# Changes to an antibody Fv against an Ssl1-like domain-containing protein

The target was an Ssl1-like domain-containing protein from Eumetazoa.

Target sequence: GIPLKRLYDFNRVFEHHGQVRLGMMRHLYVVVDGSRTMEDQDLKPNRLTCTLKLLEYFVEEYFDQNPISQIGIIVTKSKRAEKLTELSGNPRKHIASLKKAVDMTCHGEPSLYNSLSIAMQTLKLVFYIYYL

Starting Fv, numbered sequentially along each chain: VH: QVQLQESGPGLVQPSQSLSITCTVSGFSLTNALIHWVRQSPGKGLEWLGVIDDDDDKEYNAAFISRLSISKDNSKSQVFFKMNSLQTNDTAIYFCVRAPAGGRELDYWGQGTLVTVSA VL: DVLMTQTPLSLPVSLGDQASISCRSSQTLSLFGGRDYIEWYLQKPGQSPKLLIYKASNRASGVPDRFSGSGSGTDFTLKISRVEAADLGVYYCFQNDALSLTFGGGTKLEIK

In silico complex, binder last:
Amino acid sequence: GIPLKRLYDFNRVFEHHGQVRLGMMRHLYVVVDGSRTMEDQDLKPNRLTCTLKLLEYFVEEYFDQNPISQIGIIVTKSKRAEKLTELSGNPRKHIASLKKAVDMTCHGEPSLYNSLSIAMQTLKLVFYIYYL
Amino acid sequence: QVQLQESGPGLVQPSQSLSITCTVSGFSLTNALIHWVRQSPGKGLEWLGVIDDDDDKEYNAAFISRLSISKDNSKSQVFFKMNSLQTNDTAIYFCVRAPAGGRELDYWGQGTLVTVSA
Amino acid sequence: DVLMTQTPLSLPVSLGDQASISCRSSQTLSLFGGRDYIEWYLQKPGQSPKLLIYKASNRASGVPDRFSGSGSGTDFTLKISRVEAADLGVYYCFQNDALSLTFGGGTKLEIK
């Protein structure tokens, strides 16, 4: 099915009414499952394309709500993980990369461990990881 | 207060290279994107390229073969270089800020006039 | 590439008039009901452009409420409810899309 249930905002419990956490950068890594099962067509045209298009919308809305934040995107497949985009506050770069990623080949199994290892190596401040 | 200031050569001969330095203050280049835009009588405003907070660059396809943008975050400077100038490259050149996390071009430099003439 | 067409090229007005400037994109700018990333700029004589509107309808800081932006998809409009002398100059729309960054050709707002 669609992996929307794996999407978290770990920082939501710290937000209060009328309070904005100014001066606190939010570094978010999004992990996209690119494994073999993501080519299944129970969602049109397949799970991966549907996920990537929903992620485009998420990225745009995230930056609209969190203008001092940065996102990085990781893809996991074939028991490996690699950065699709570096951690950056450039929304257009992430969207362009997601549009191109619809052409990727789905293969093998995901690796959450390797995805977390990449995310942890680059995060220096408060961070959030979303698995899709 | 946010400021951007362009410093360029003024006059350039055809076929030579143009170098412009944009010096910024009031913000960090690690929290902003810097765009380059030029304005000419024949074509109005033209977007040329951008360098982002992570040193990634994107260039207008019409200029990609002759344009290079770089920066030095510690000096708060962005460098614009364009090769093989022609007379139709005569324009006012601007460096322009977009805040990280946003897209809008919210602060513009005053611009520097570059004239390409034999 | 996306083409941004502004009309009219010149808009003569009397002070106090309503003014309306149109910007049309050759391709739709949004997907999945996302936001339309259209910006409007005013360039007064001898000055750099200044941001008026972003995301099609949001006023930038310090911009009076007599300026309003609207539209979606391919058609966008900037309206000025009561033109003042300070509003004279050239207006540009700008597409700030993931795949294309393009200015419109400009509309000169001037006194009849």
């Amino acid at each position: 099915g669609i992996p929307l249930k794996r999407l978290y905002d770990f920082n939501r419990v710290f937000e209060h009414h009328g309070q904005v956490r100014l001066g606190m950068m939010r570094h978010l890594y999004v992990v996209v499952d690119g494994s073999r099962t993501m080519e299944d067509q129970d969602l049109k045209p397949n799970r991966l394309t549907c996920t990537l298009k929903l992620l485009e919308y998420f990225v745009e809305e995230y930056f609209d709500q969190n203008p001092i934040s940065q996102i990085g995107i990781i893809v996991t497949k074939s028991k490996r993980a690699e950065k699709l985009t570096e951690l950056s506050g450039n929304p257009r770069k992430h969207i362009a990369s997601l549009k191109k990623a619809v052409d990727m080949t789905c293969h093998g199994e995901p690796s959450l461990y390797n995805s977390l290892s990449i995310a942890m190596q680059t995060l220096k401040l408060v961070f959030y990881i979303y698995y899709l | 207060q946010v400021q951007l200031q362009e410093s360029g050569p003024g006059l350039v001969q055809p076929s030579q290279s143009l170098s412009i330095t944009c010096t910024v203050s009031g913000f960090s280049l690690t929290n902003a994107l810097i765009h380059w835009v030029r304005q000419s009588p024949g074509k109005g405003l033209e977007w040329l390229g951008v360098i982002d907070d992570d040193d990634d660059k994107e260039y207008n396809a019409a200029f990609i073969s002759r344009l290079s943008i770089s920066k030095d975050n510690s000096k708060s400077q962005v460098f614009f270089k364009m090769n093989s100038l022609q007379t139709n490259d005569t324009a006012i050149y601007f460096c322009v800020r977009a805040p990280a996390g946003g897209r809008e071009l919210d602060y513009w430099g005053q611009g520097t006039l570059v004239t390409v003439s034999a | 590439d996306v083409l941004m067409t502004q009309t009219p090229l010149s808009l003569p007005v009397s002070l106090g008039d309503q003014a309306s400037i149109s910007c049309r994109s050759s391709q739709t700018l949004s997907l999945f009901g996302g936001r339309d990333y259209i910006e409007w700029y005013l360039q007064k004589p001898g000055q750099s452009p200044k941001l008026l509107i972003y995301k099609a309808s949001n006023r930038a800081s310090g911009v009076p409420d007599r300026f309003s932006g609207s539209g979606s998809g391919t058609d966008f409009t900037l309206k000025i409810s009561r033109v003042e002398a300070a509003d004279l100059g050239v207006y540009y729309c700008f597409q700030n899309d993931a795949l294309s960054l393009t200015f419109g050709g400009g509309t000169k707002l001037e006194i009849k």

All structures and binding outcomes were predicted by computation, and none was measured.

(1) Heavy G101S + light A98L was strongly disfavored relative to the starting design, the first parent. Heavy G101 in CDR-H3 had shared a backbone hydrogen bond with target G89. Light A98 in CDR-L3 had rested against target I95 and bonded through its backbone to target R92. The mutant could not be placed reliably; either larger side chain may have crowded a close backbone contact.

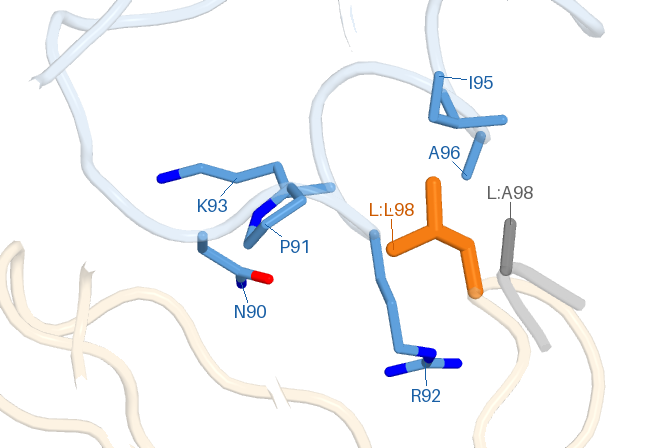
Light A98L superimposed on the parent's pose near target R92, I95 and A96, with the old side chain gray, the new one orange and target residues blue. The close-ups each come from a single predicted structure, whose polar contacts are dashed; only those that persist from model to model count as bonds in the text.

(2) Light G33V + light A98V ranked far worse than the parent. Light G33 in CDR-L1 had only grazed target Y57, while light A98 had contacted target R92 and I95. No dependable complex emerged. Branched valine may have been too bulky at either site, but the two effects could not be separated.

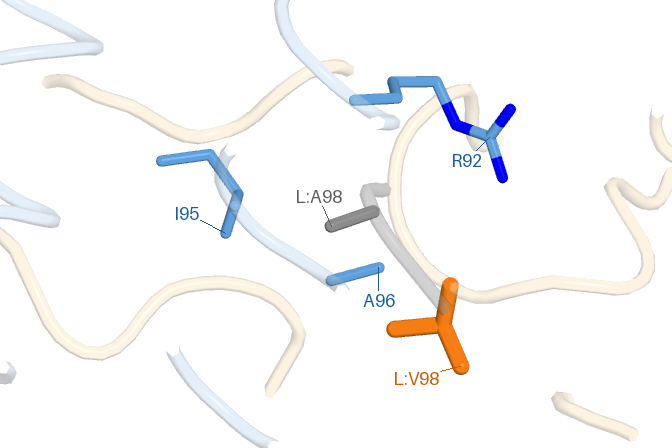
Light A98V overlaid on the parent's pose beside target R92, I95 and A96.

(3) Heavy R103F underperformed badly in silico. This CDR-H3 arginine had formed a salt bridge with target E60 and lain against target R92. Phenylalanine offered bulk without charge, so loss of the ion pair plausibly explained why no convincing binding mode was found.

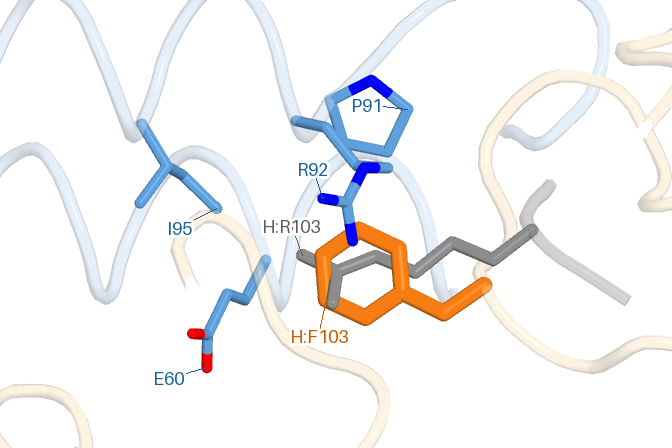
Heavy R103F with target E60, P91, R92 and I95.

(4) With heavy L33Y, the modelled interaction became much weaker. The CDR-H1 leucine had packed against target N90, whereas the mutant's placement was uncertain. The longer, rigid tyrosine may not have fitted against this target loop.

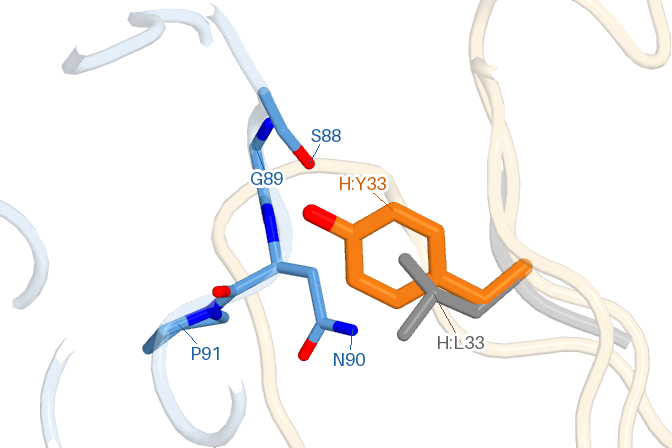
Heavy L33Y superimposed on the parent's pose beside target S88 to P91.

(5) Heavy G102R was favored by the calculation and became the parent. The CDR-H3 glycine had made only marginal contact with target G89 and P91; arginine reached target P67 and packed against it. It formed no salt bridge, suggesting that the benefit came from the surface its long side chain covered.

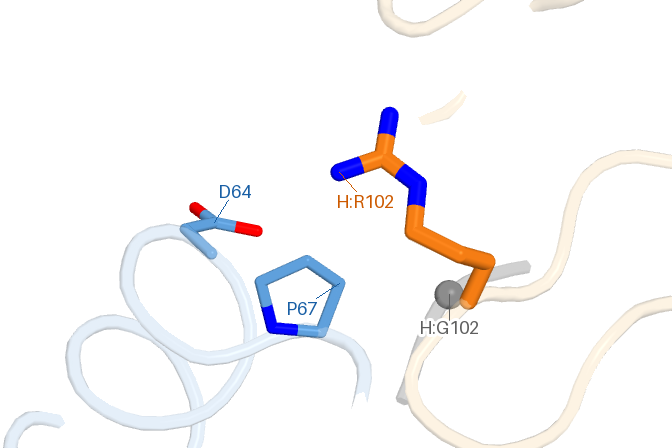
Heavy G102R with target D64 and P67.

(6) Heavy G101D + light S100E was expected to be a much weaker binder than the new parent. Heavy G101 had bonded to the backbone of target G89, and light S100 in CDR-L3 had skimmed target R92. Although glutamate could in principle pair with that arginine, no reliable complex was obtained. Crowding at heavy 101 or the cost of burying either acid could have been responsible.

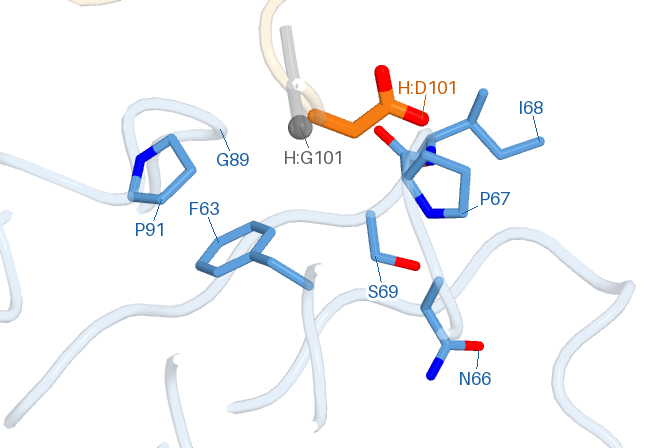
Heavy G101D overlaid on the parent's pose near target F63, P67, G89 and P91.

(7) Light A98P ranked far below the parent. Alanine had provided a backbone hydrogen bond to target R92 and packing against target I95. The mutant had no well-defined placement, possibly because the proline ring restricted the CDR-L3 backbone or intruded into a tight space.

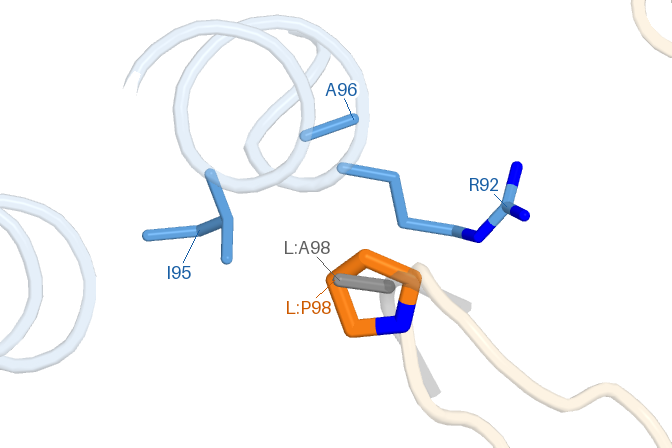
Light A98P with target R92, I95 and A96.

(8) The calculation strongly disfavored heavy R102G + light A98S. The changes removed the arginine that lay against target P67 and put a hydroxyl on the residue that had touched target I95. No trustworthy pose resulted. Because this mutant differed from the starting design only by light A98S, serine was the likelier cause of the lost pose, perhaps being too polar for its neighbor.

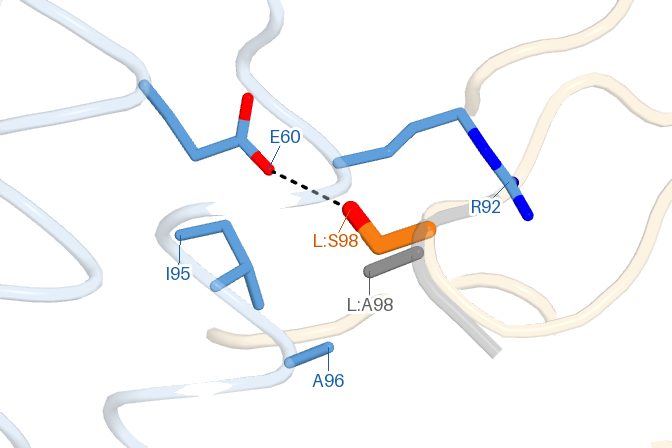
Light A98S with target E60, R92, I95 and A96.

(9) Heavy A100L + light A98S underperformed the parent in silico by a wide margin. Heavy A100 in CDR-H3 had sat against target G89, and light A98 against target I95. The mutant could not be positioned with confidence. This fitted a preference for alanine at light 98, but left the effect of leucine alone unknown.

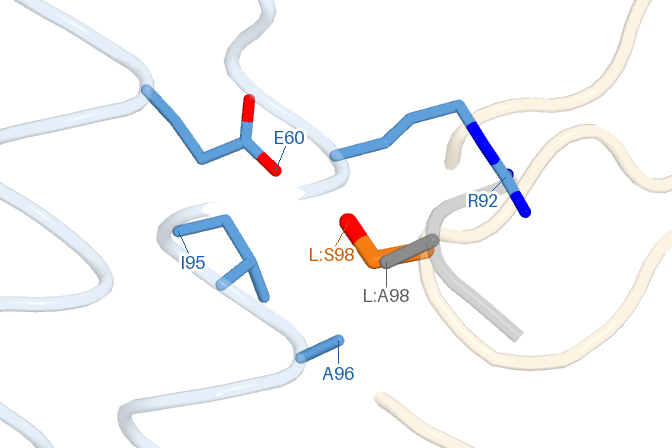
Light A98S beside target E60, R92, I95 and A96.

(10) Heavy R103Y made the modelled interaction far weaker. The parent's arginine had paired with target E60, and the mutant lacked a credible binding mode. Tyrosine can donate a hydrogen bond, yet it fared poorly, as phenylalanine had, supporting the inference that this position needed a positive charge.

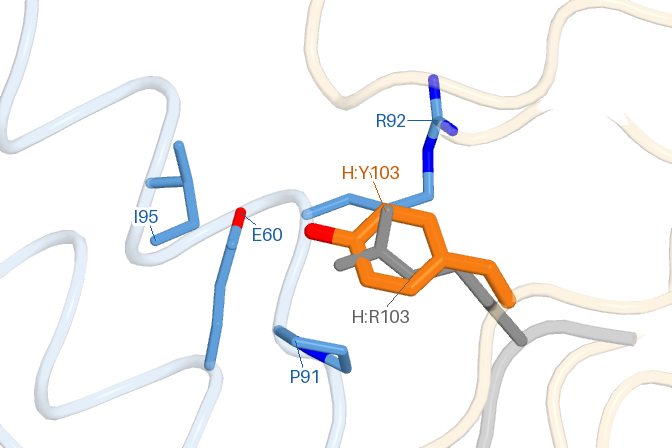
Heavy R103Y with target E60, P91, R92 and I95.

(11) Light Y37H outperformed the parent in silico and was carried forward. In the parent, this CDR-L1 tyrosine had hydrogen-bonded to target E60 and D64 and packed against the former. Histidine kept only the bond to target E60. A smaller polar ring may have suited this acidic helix, but the contacts alone did not explain the gain.

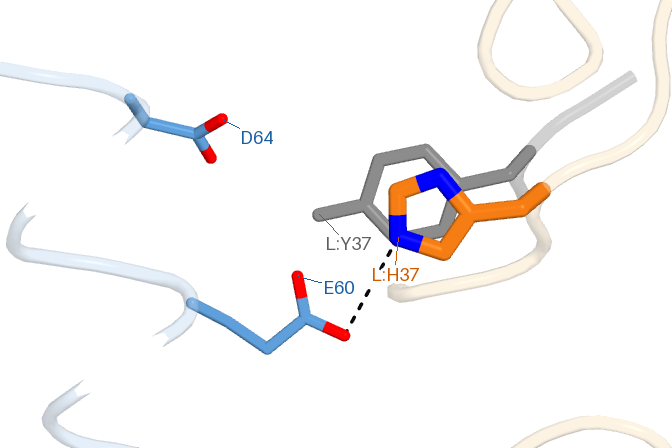
Light Y37H with target E60 and D64.

(12) Heavy D54N + heavy A100S ranked better and became the parent. Heavy D54 in CDR-H2 had formed a salt bridge with target K93; asparagine merely brushed target E86, L87 and S88. Heavy 100 stayed in faint contact with target P67 and G89. Nearby, heavy D53 gained packing against target G89 but lost its hydrogen bond to target S88, and heavy D52 lost its salt bridge with target K93. Reduced repulsion within the aspartate-rich CDR-H2 was one possible explanation, although neither change was tested alone.

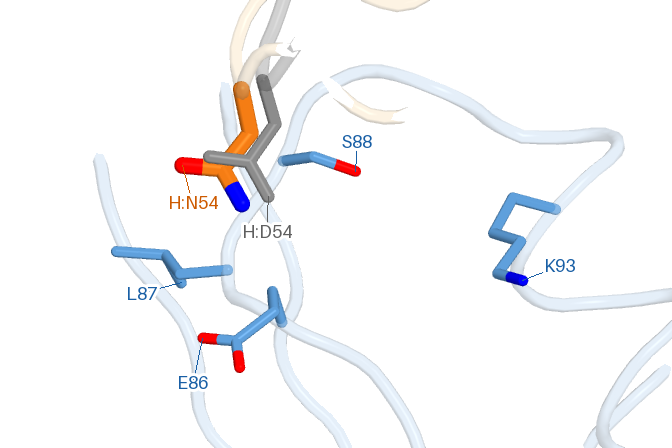
Heavy D54N with target E86, L87, S88 and K93.

(13) Light F32Y left the modelled interaction essentially unchanged, and the parent was retained. The CDR-L1 phenylalanine had leaned on target Y57. Tyrosine kept that contact and also reached target K53, while light L31 gained packing against target E56. Either aromatic ring appeared adequate, and the added contacts brought no evident advantage.

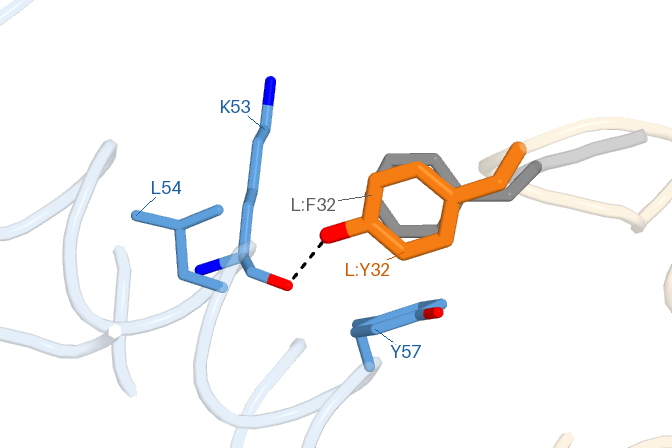
Light F32Y with target K53, L54 and Y57.

(14) Heavy L33V + light L101I was expected to be a weaker binder and was not kept. Heavy 33 still contacted target N90, and light 101 in CDR-L3 still contacted target R92. Heavy D53 regained its hydrogen bond to target S88 but lost its packing against target G89. Branching nearer the backbone may have impaired the fit at either changed site.

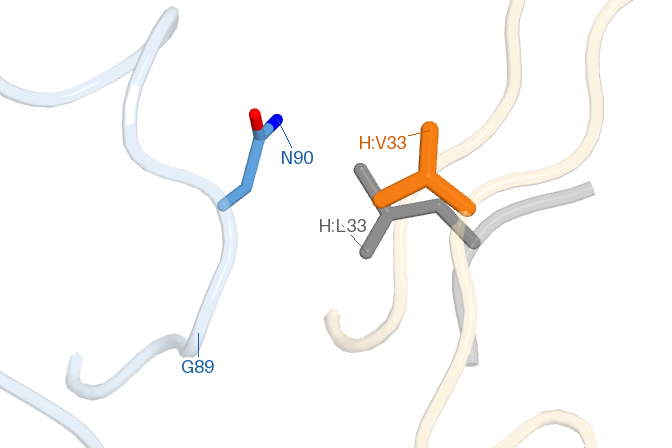
Heavy L33V with target G89 and N90.

(15) Heavy D52K was strongly disfavored by the calculation. The CDR-H2 aspartate had hydrogen-bonded to target N90 and packed against it, whereas the mutant gave no reliable pose. Lysine removed a compact hydrogen-bond acceptor and probably brought a repulsive charge toward target R92 and K93.

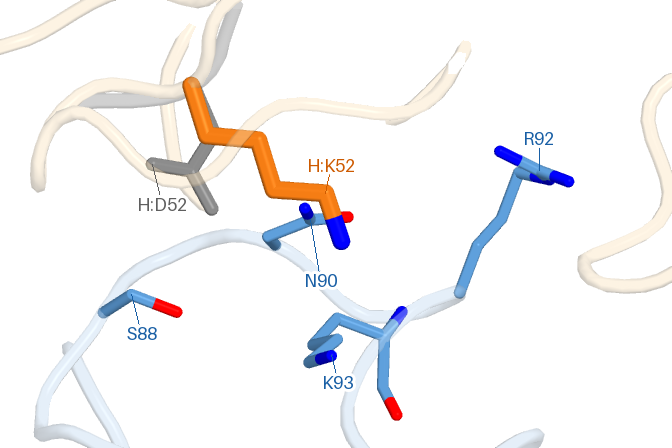
Heavy D52K superimposed on the parent's pose near target S88, N90, R92 and K93.

The best design was mutant 12, carrying heavy D54N + heavy A100S + heavy G102R + light Y37H. It ranked far better than the starting design, and its interface was predicted with confidence.

Final Fv: VH: QVQLQESGPGLVQPSQSLSITCTVSGFSLTNALIHWVRQSPGKGLEWLGVIDDNDDKEYNAAFISRLSISKDNSKSQVFFKMNSLQTNDTAIYFCVRAPSGRRELDYWGQGTLVTVSA VL: DVLMTQTPLSLPVSLGDQASISCRSSQTLSLFGGRDHIEWYLQKPGQSPKLLIYKASNRASGVPDRFSGSGSGTDFTLKISRVEAADLGVYYCFQNDALSLTFGGGTKLEIK

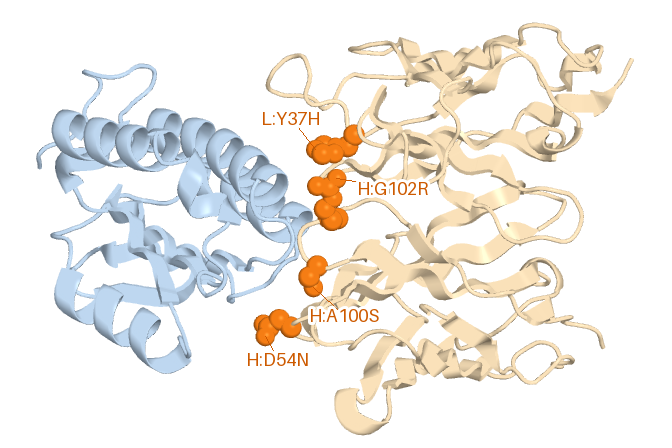
The whole final complex, with the target pale blue, the binder pale orange and side chains that differ from the start as orange spheres.

Along the target's acidic helix, the predictions favored positive charges and hydrogen-bond donors. Heavy R103 and light H37 engaged target E60, light R35 paired with target E61 and D64, and light K55 also paired with target D64. Nearby, arginine at heavy 102 was preferred to glycine, and light 32 accepted phenylalanine or tyrosine. The target's basic R92 and K93 were met by heavy E58 and D56, although these acids, like light R35 and K55, were never varied.

Around target G89 to I95, the predictions favored a close fit: glycine at heavy 101, leucine at heavy 33, aspartate at heavy 52 and alanine at light 98, with the glycine tested only in paired changes. Neutral polar residues at heavy 54 and 100 were favored together, despite the lost salt bridges. The calculations argued against aromatic replacements for heavy R103, tyrosine at heavy 33, lysine at heavy 52 and heavy L33V + light L101I, and every mutant that replaced heavy G101 or light A98 ranked far worse.